A nanobody against a YARHG domain protein from Devosia

Our target is a YARHG domain-containing protein from the bacterium Devosia, and the sequence we work with may be just one domain of it. The site we are looking at combines a loop with a neighboring helical surface, and the binder is a nanobody of 123 residues. Nothing here has been tested at the bench, so every structure and every effect on binding is a computed prediction.

Here is the target: MLRGFVLTLALLAGTGAAMANCYEGLGCDDSAYFSKPQLRQLSCQSLWEVRNMIYQQNGYCFQSDRARKVFSNAGCWINDQGAVKLNVYERKNVATIAEVEKSRGCN

And here is the starting nanobody: QVQLQESGGGLVQAGGSLRLSCAASERSFNFYTVGWFRQAPGREREFLAQISSSGSTTYYAESVKDRTTISRDNAKNTVYLEMNNLNADDTGIYFCAAKLTISGYEEGRYLYWGQGTQVTVSS

The predicted pose of the binder on its target:
């Protein structure tokens, strides 16, 4: 069943807007596996952002200066990245993005 | 780092129209969802519209949807906001902002922000 609930949920509920990160062409990071061909179209900065938004969504408190310049720590609760709980999609997507970053020579 | 620059602000007459531009020098801008916000003096920043990276999906705040159009020209790395039938309540600083997601429209979802352009509506 095709539902346009991604935008509607984000509109209707403030907590709903904090649920999933959904990207045109990639899908939602917690319910779809991202494709390498589509990820390869993103810049190194965008790949890094997409990967770190998975951690932000799951409560990670960013420690590096680079991340703190881009992402807010407001409302975060997990200081250890290894303690962040990710579902099966999120774990695979982090790994796939990191693989694309490595193959592209991203810093 | 995406750097955004708004243009097209200034003094406009009530009942008139505005067309604002949001440009970046980097082609990577074309992978971002772009939104427009405004802030009137003493008020919180208000979402107006957003457009997906391809331009195929748009979303408008209900208060302005009848008189507002967001569009983009990816060949020029530019996103536009047109608004018709202006009145004094439209006076404020207009900002463009960028994010990668198409989900959500709250200002906290946007990663990069322009400096803003002033629009003043006179009678």
């Amino acid at each position: 069943m095709l539902r346009g609930f991604v935008l509607t949920l984000a509109l209707l509920a403030g907590t709903g807007a904090a649920m999933a990160n959904c990207y045109e062409g990639l899908g939602c990071d917690d319910s779809a596996y991202f494709s390498k061909p589509q990820l390869r179209q993103l810049s190194c900065q965008s790949l890094w952002e997409v990967r770190n938004m998975i951690y932000q969504q799951n409560g990670y408190c960013f420690q590096s200066d680079r991340a703190r310049k881009v992402f807010s720590n407001a409302g975060c609760w997990i200081n250890d990245q290894g303690a962040v709980k990710l579902n099966v999609y999120e774990r695979k997507n982090v790994a796939t993005i990191a693989e694309v970053e490595k193959s592209r020579g991203c810093n | 780092q995406v750097q955004l620059q708004e243009s097209g602000g200034g003094l406009v007459q009530a009942g008139g129209s505005l067309r604002l531009s949001c440009a970046a020098s980097e082609r990577s801008f074309n992978f971002y969802t772009v939104g427009w916000f405004r802030q009137a003096p003493g008020r919180e920043r208000e979402f107006l519209a957003q457009i997906s990276s391809s331009g195929s999906t748009t979303y408008y705040a209900e208060s302005v949807k009848d008189r507002t159009t967001i569009s983009r020209d990816n060949a020029k790395n530019t996103v536009y906001l047109e608004m018709n039938n202006l009145n004094a309540d439209d006076t404020g600083i207009y900002f463009c902002a960028a994010k990668l997601t198409i989900s959500g429209y709250e200002e906290g979802r946007y990663l990069y922000w322009g400096q803003g352009t002033q629009v003043t509506v006179s009678s």

We number residues sequentially along each chain, without an antibody numbering scheme. In the starting model, the nanobody's CDR3 runs along the target loop from A20 to E24. Binder T101, I102 and S103 sit against that loop, while L100, L111 and Y112 reach the helix that carries target Q45, S46 and E49. In CDR2, the serines at 52, 53, 54 and 56 donate hydrogen bonds to target E24. From CDR1, F31 rests on target Q41 and L42, and Y32 hydrogen-bonds to target S46 and E49.

In each round, a script makes one mutation in the nanobody, and we compare the result with the baseline, meaning the best design so far.

Round 1. We begin in CDR3 with Y105R, which ranks far worse. The tyrosine has no stable contact with the target, whereas the arginine hydrogen-bonds to target N21 and Q57. But the whole pose moves. Binder F31 and T101 pick up new packing, while Y32 loses its bond to target E49, and S52 and the S53 backbone lose theirs to E24. The new contacts apparently do not make up for the disrupted ones, so we keep the tyrosine.

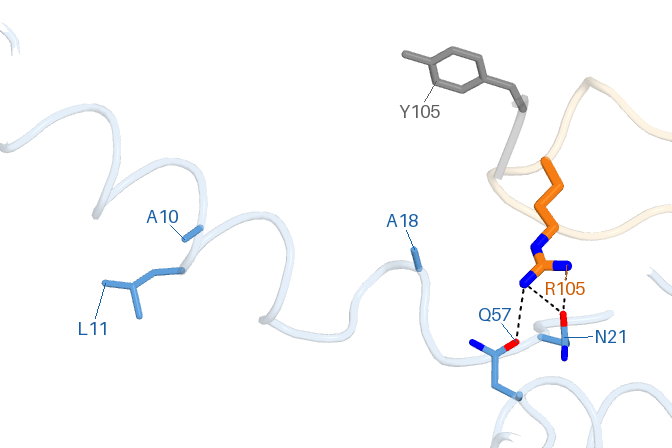
Y105R near target A10, L11, A18, N21 and Q57, with the old side chain in gray, the new one in orange and the target's residues in blue. The close-ups each come from a single predicted structure, whose polar contacts are dashed; the text goes by what most predictions agree on, which may be fewer bonds.

Round 2. Next door, E106M brings a large predicted loss. The glutamate has no persistent partner on the target, yet with methionine there, the nanobody can no longer be placed with confidence. The contacts do not explain this, and we have no reliable structure of the variant to interpret. E106 stays.

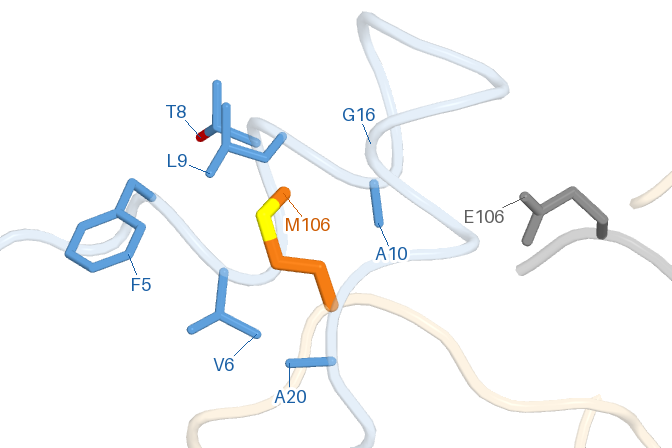
E106M, with the variant laid onto the baseline's pose, near target F5, V6, T8, L9, A10, G16 and A20.

Round 3. With I102S, the modelled interaction gets much weaker. This CDR3 isoleucine does two jobs: its backbone hydrogen-bonds to the backbone of target C22, and it packs against C22, Y23 and E24. Serine preserves the backbone pairing and even adds a bond to the C22 backbone, but the packing is gone. We can infer that this spot needs nonpolar bulk to cover the target loop, and that a small hydroxyl is a poor substitute. We keep the isoleucine.

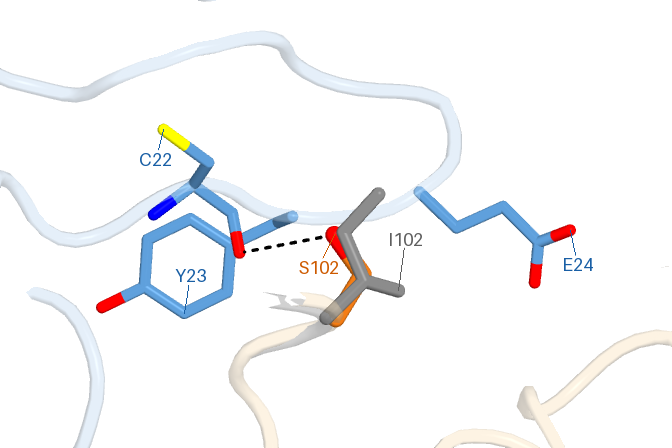
I102S beside target C22, Y23 and E24.

Round 4. R109N, also in CDR3, leaves predicted binding essentially unchanged. The arginine only grazes target A20 and N21, and the shorter, neutral asparagine makes no lasting contact. Neither the length nor the positive charge seems to contribute much here. With no gain, the baseline stands.

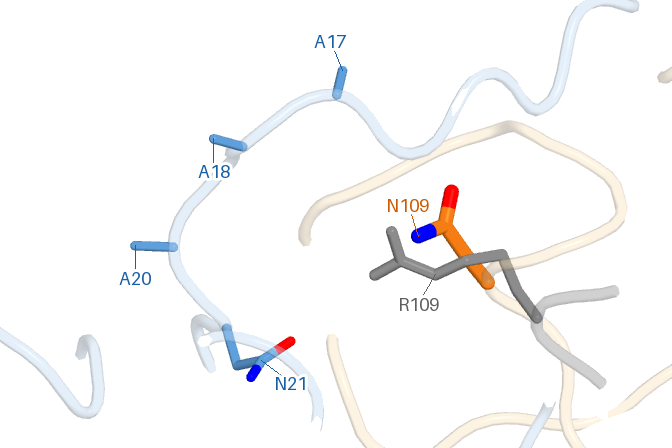
R109N near target A17, A18, A20 and N21.

Round 5. At the end of CDR3 we try Y112M, and predicted binding is reduced. The tyrosine hydrogen-bonds to target Q45 and E49 and also lies against E49. Methionine has no hydroxyl and keeps none of this. The pose shifts as well, and binder Y32 loses its own bond to E49. Because these things happen together, we cannot pin the loss on the tyrosine's bonds alone. The mutation is dropped.

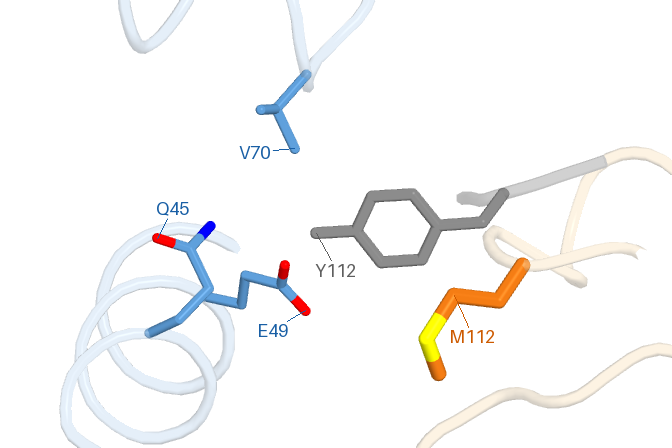
Y112M with target Q45, E49 and V70.

Round 6. Back at position 105, Y105P ranks worse. Neither tyrosine nor proline holds a steady contact with the target, but nearby, binder S103 loses its hydrogen bond to the backbone of target A20. Notice that arginine and proline both disturb contacts made by other residues. One plausible reading is that Y105 helps CDR3 hold its shape, and it remains in place.

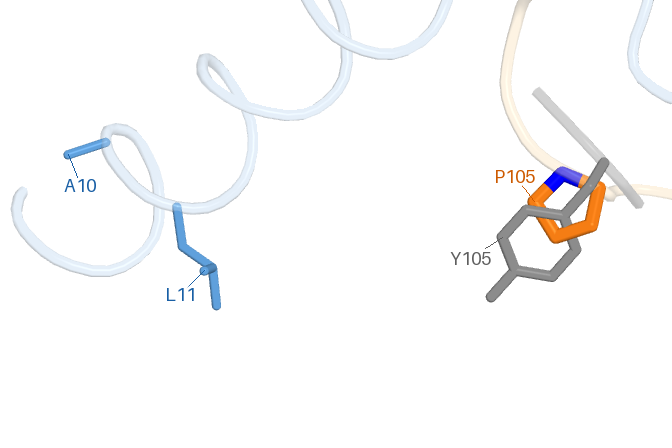
Y105P near target A10 and L11.

Round 7. L111N makes no appreciable difference to the ranking. In the baseline, this CDR3 leucine leans on target E49 and V70. Asparagine trades that packing for a hydrogen bond to the V70 backbone, and neighboring binder Y112 lets go of target Q45. The exchange looks roughly even, suggesting that this position can take a polar or a nonpolar side chain. We stay with leucine.

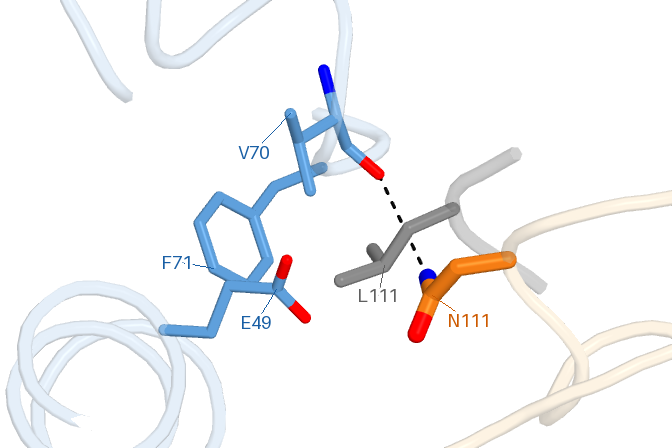
L111N with target E49, V70 and F71.

Round 8. Moving to CDR2, Y59F ranks about level with the baseline. The mutation removes a hydroxyl and keeps the ring. Neither version engages the target, so there is presumably little at the interface for that hydroxyl to affect. We do not carry it forward.

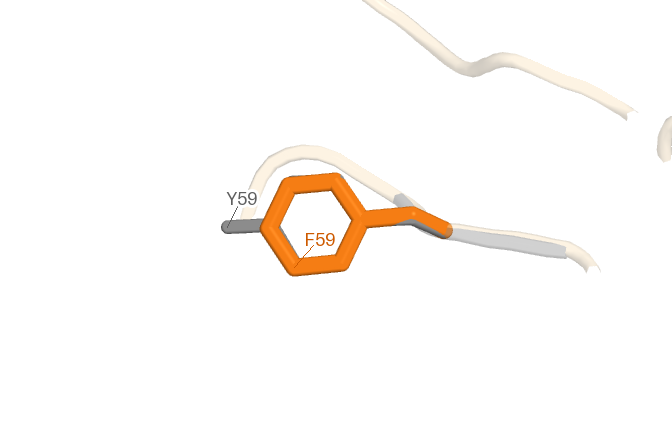
Y59F, with the old binder laid onto the new pose and no target residue close enough to be drawn.

Round 9. S53P, in the middle of the CDR2 serines, gives a predicted gain. The serine hydrogen-bonds to target E24 through both its backbone and its side chain. Proline has neither a backbone NH nor a hydroxyl to offer, and instead sets its ring against E24. Why would that help? Proline restricts the backbone, so it may hold the turn in a shape that presents the neighboring serines to the glutamate, while adding some packing of its own. This design becomes our baseline.

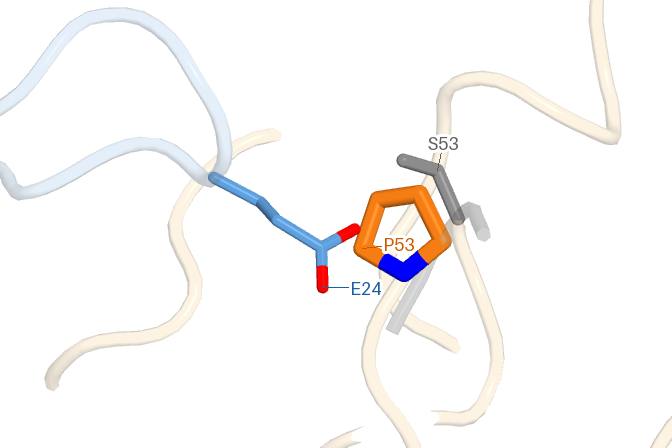
S53P beside target E24.

Round 10. On that background, R109A yields neither a predicted gain nor a loss. The CDR3 arginine now brushes target M19, A20, N21 and Q57, and alanine has no stable contact. Together with the asparagine result, this suggests that such glancing contacts count for little. The baseline keeps its arginine.

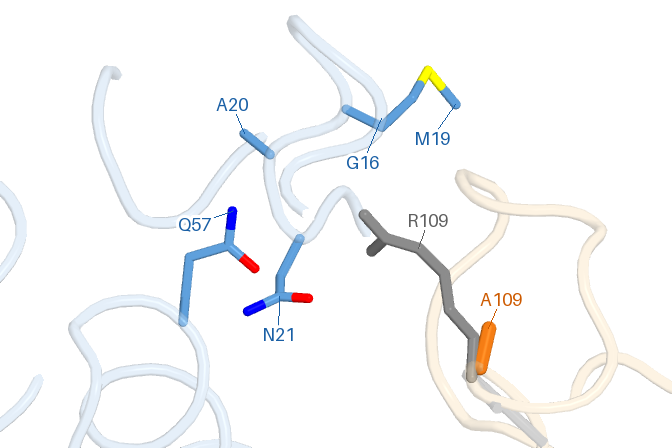
R109A near target G16, M19, A20, N21 and Q57.

Round 11. With L100I, the modelled interaction stays about as strong. This CDR3 leucine sits between the target's loop and helix, touching Y23, S46 and E49. Isoleucine, the same size but branched closer to the backbone, keeps Y23 and exchanges the helix contacts for V50. Either shape seems to fill the space adequately, and we retain leucine.

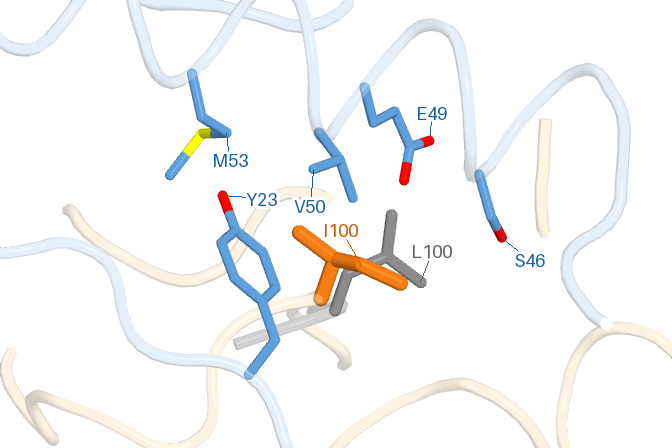
L100I among target Y23, S46, E49, V50 and M53.

Round 12. We return to CDR2 for P53Y, and the result is a predicted loss. Tyrosine still packs against target E24, and it restores the backbone hydrogen bond that proline cannot make. Elsewhere, binder L111 loses a contact with target F71. Since packing plus a hydrogen bond does not match proline, the likelier source of its advantage is the constraint on the backbone. Proline stays.

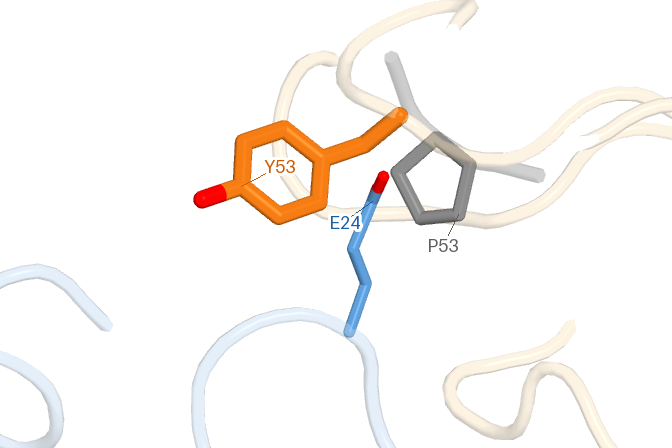
P53Y beside target E24.

Round 13. Now CDR1, where Y32F improves predicted binding. In the baseline, the tyrosine hydroxyl bonds to target E49. Phenylalanine gives that up and makes only slight contact with target S46. Meanwhile binder L100 gains packing against target M53, and L111 loses its contact with F71. A hydroxyl must shed water to enter an interface, so its bond may be worth little overall, and removing it may let L100 settle more closely against the helix. We carry F32 forward alongside P53.

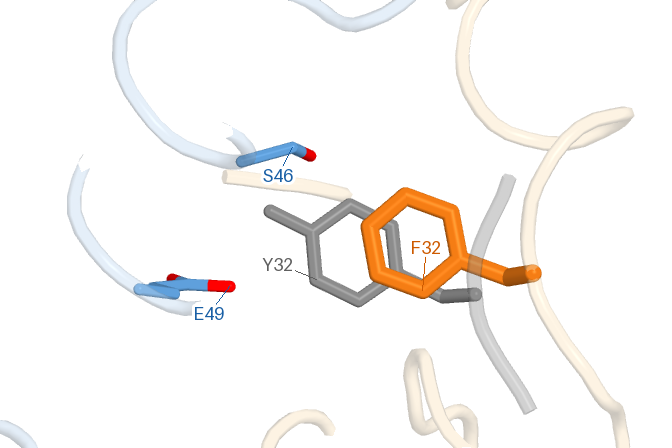
Y32F with target S46 and E49.

Round 14. S54W ranks far below this new baseline. The CDR2 serine holds target E24 through both its backbone and its hydroxyl, while tryptophan makes no sustained contact with the target. A carboxylate is well served by small donors gathered closely around it, and a bulky indole probably cannot fit that arrangement. We keep S54.

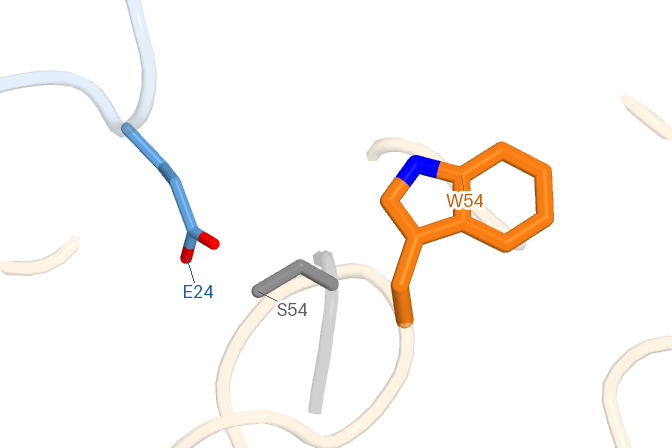
S54W near target E24.

Round 15. For Y112D, predicted binding is more or less unchanged. By now this CDR3 tyrosine is left with its hydrogen bond to target E49. Aspartate loses that bond, and binder L111 also comes away from E49. Recall that methionine here ranks worse, but on a baseline where the tyrosine does more, and with a shift in pose. The E49 bond itself therefore looks dispensable, though we cannot separate the effect of the side chain from that of the background. The baseline is unaltered.

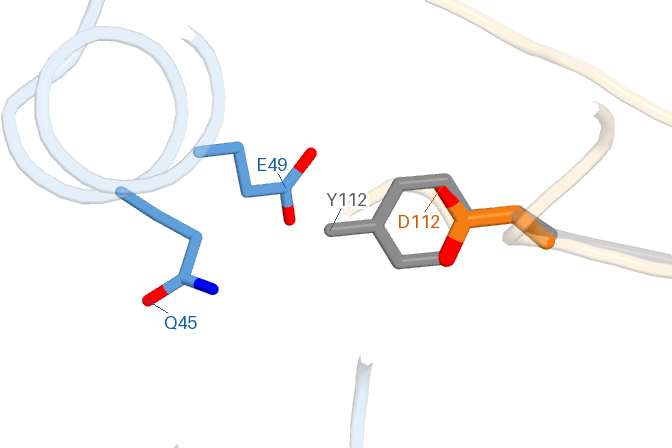
Y112D near target Q45 and E49.

Round 16. P53S puts the original serine back into CDR2, and the modelled interaction gets weaker. Its backbone and side-chain bonds to target E24 return in place of the proline's packing, but binder F31 loses contact with target L42, and I102 stops packing against E24. So proline is preferred with either tyrosine or phenylalanine at 32, perhaps because a firmer CDR2 helps seat the other loops too. We keep it.

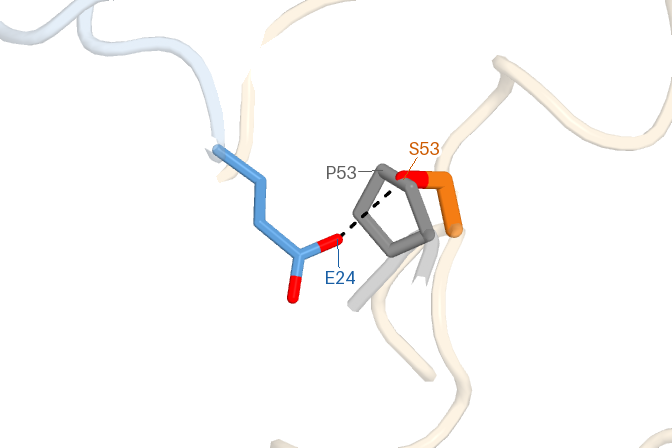
P53S beside target E24.

Round 17. One residue earlier, S52R reduces predicted binding. You might expect arginine to form a salt bridge with target E24, but in the model it merely lies against it, and the serine's hydrogen bond is lost. Over in CDR3, S103 loses its bonds to the backbone of target A20 and C22, along with its packing on C22. The long side chain may be crowding the place where the two binder loops meet the target. S52 is retained.

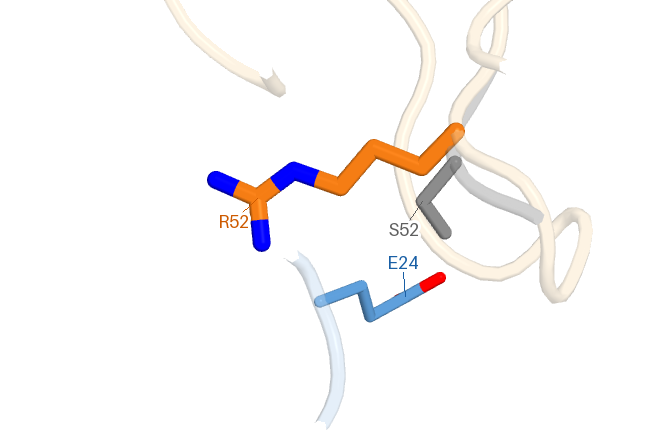
S52R beside target E24.

That leaves the design from round 13 as the best overall. It carries Y32F and S53P, ranks far better than the starting nanobody, and has a confidently predicted interface.

Here is its sequence: QVQLQESGGGLVQAGGSLRLSCAASERSFNFFTVGWFRQAPGREREFLAQISPSGSTTYYAESVKDRTTISRDNAKNTVYLEMNNLNADDTGIYFCAAKLTISGYEEGRYLYWGQGTQVTVSS

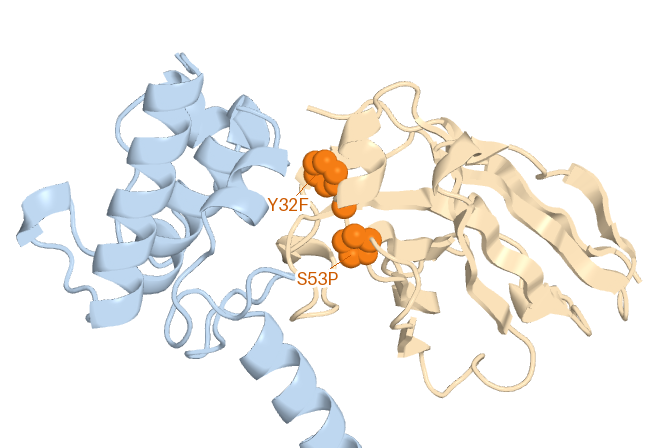
The whole final complex, with the target in pale blue, the nanobody in pale orange and the side chains that differ from the start as orange spheres.

So what does this target want from a binder? The predictions favor a close fit to its loop from A20 to E24. Around target E24, that means small hydrogen-bond donors, the serines at binder 52, 54 and 56, with proline at 53. Along the rest of the loop, it means the nonpolar bulk and backbone pairing of I102, flanked by T101 and by S103 bonding to the target backbone. Toward the helix, the models favor a branched aliphatic residue at 100 and phenylalanine over tyrosine at 32, with F31 resting on target Q41 and L42. Positions 56, 101, 103 and 31 are never varied, so their roles rest on the structure alone.

Binder positions 59, 109 and 111 tolerate the changes tried, while 112 gives mixed results. The predictions argue against large side chains at 52 or 54, against a small polar one at 102, and against treating Y105 and E106 as free to change because they show little direct contact. Above all, they favor packing and a well-held loop shape over simply adding hydrogen bonds, since both mutations we keep give some up.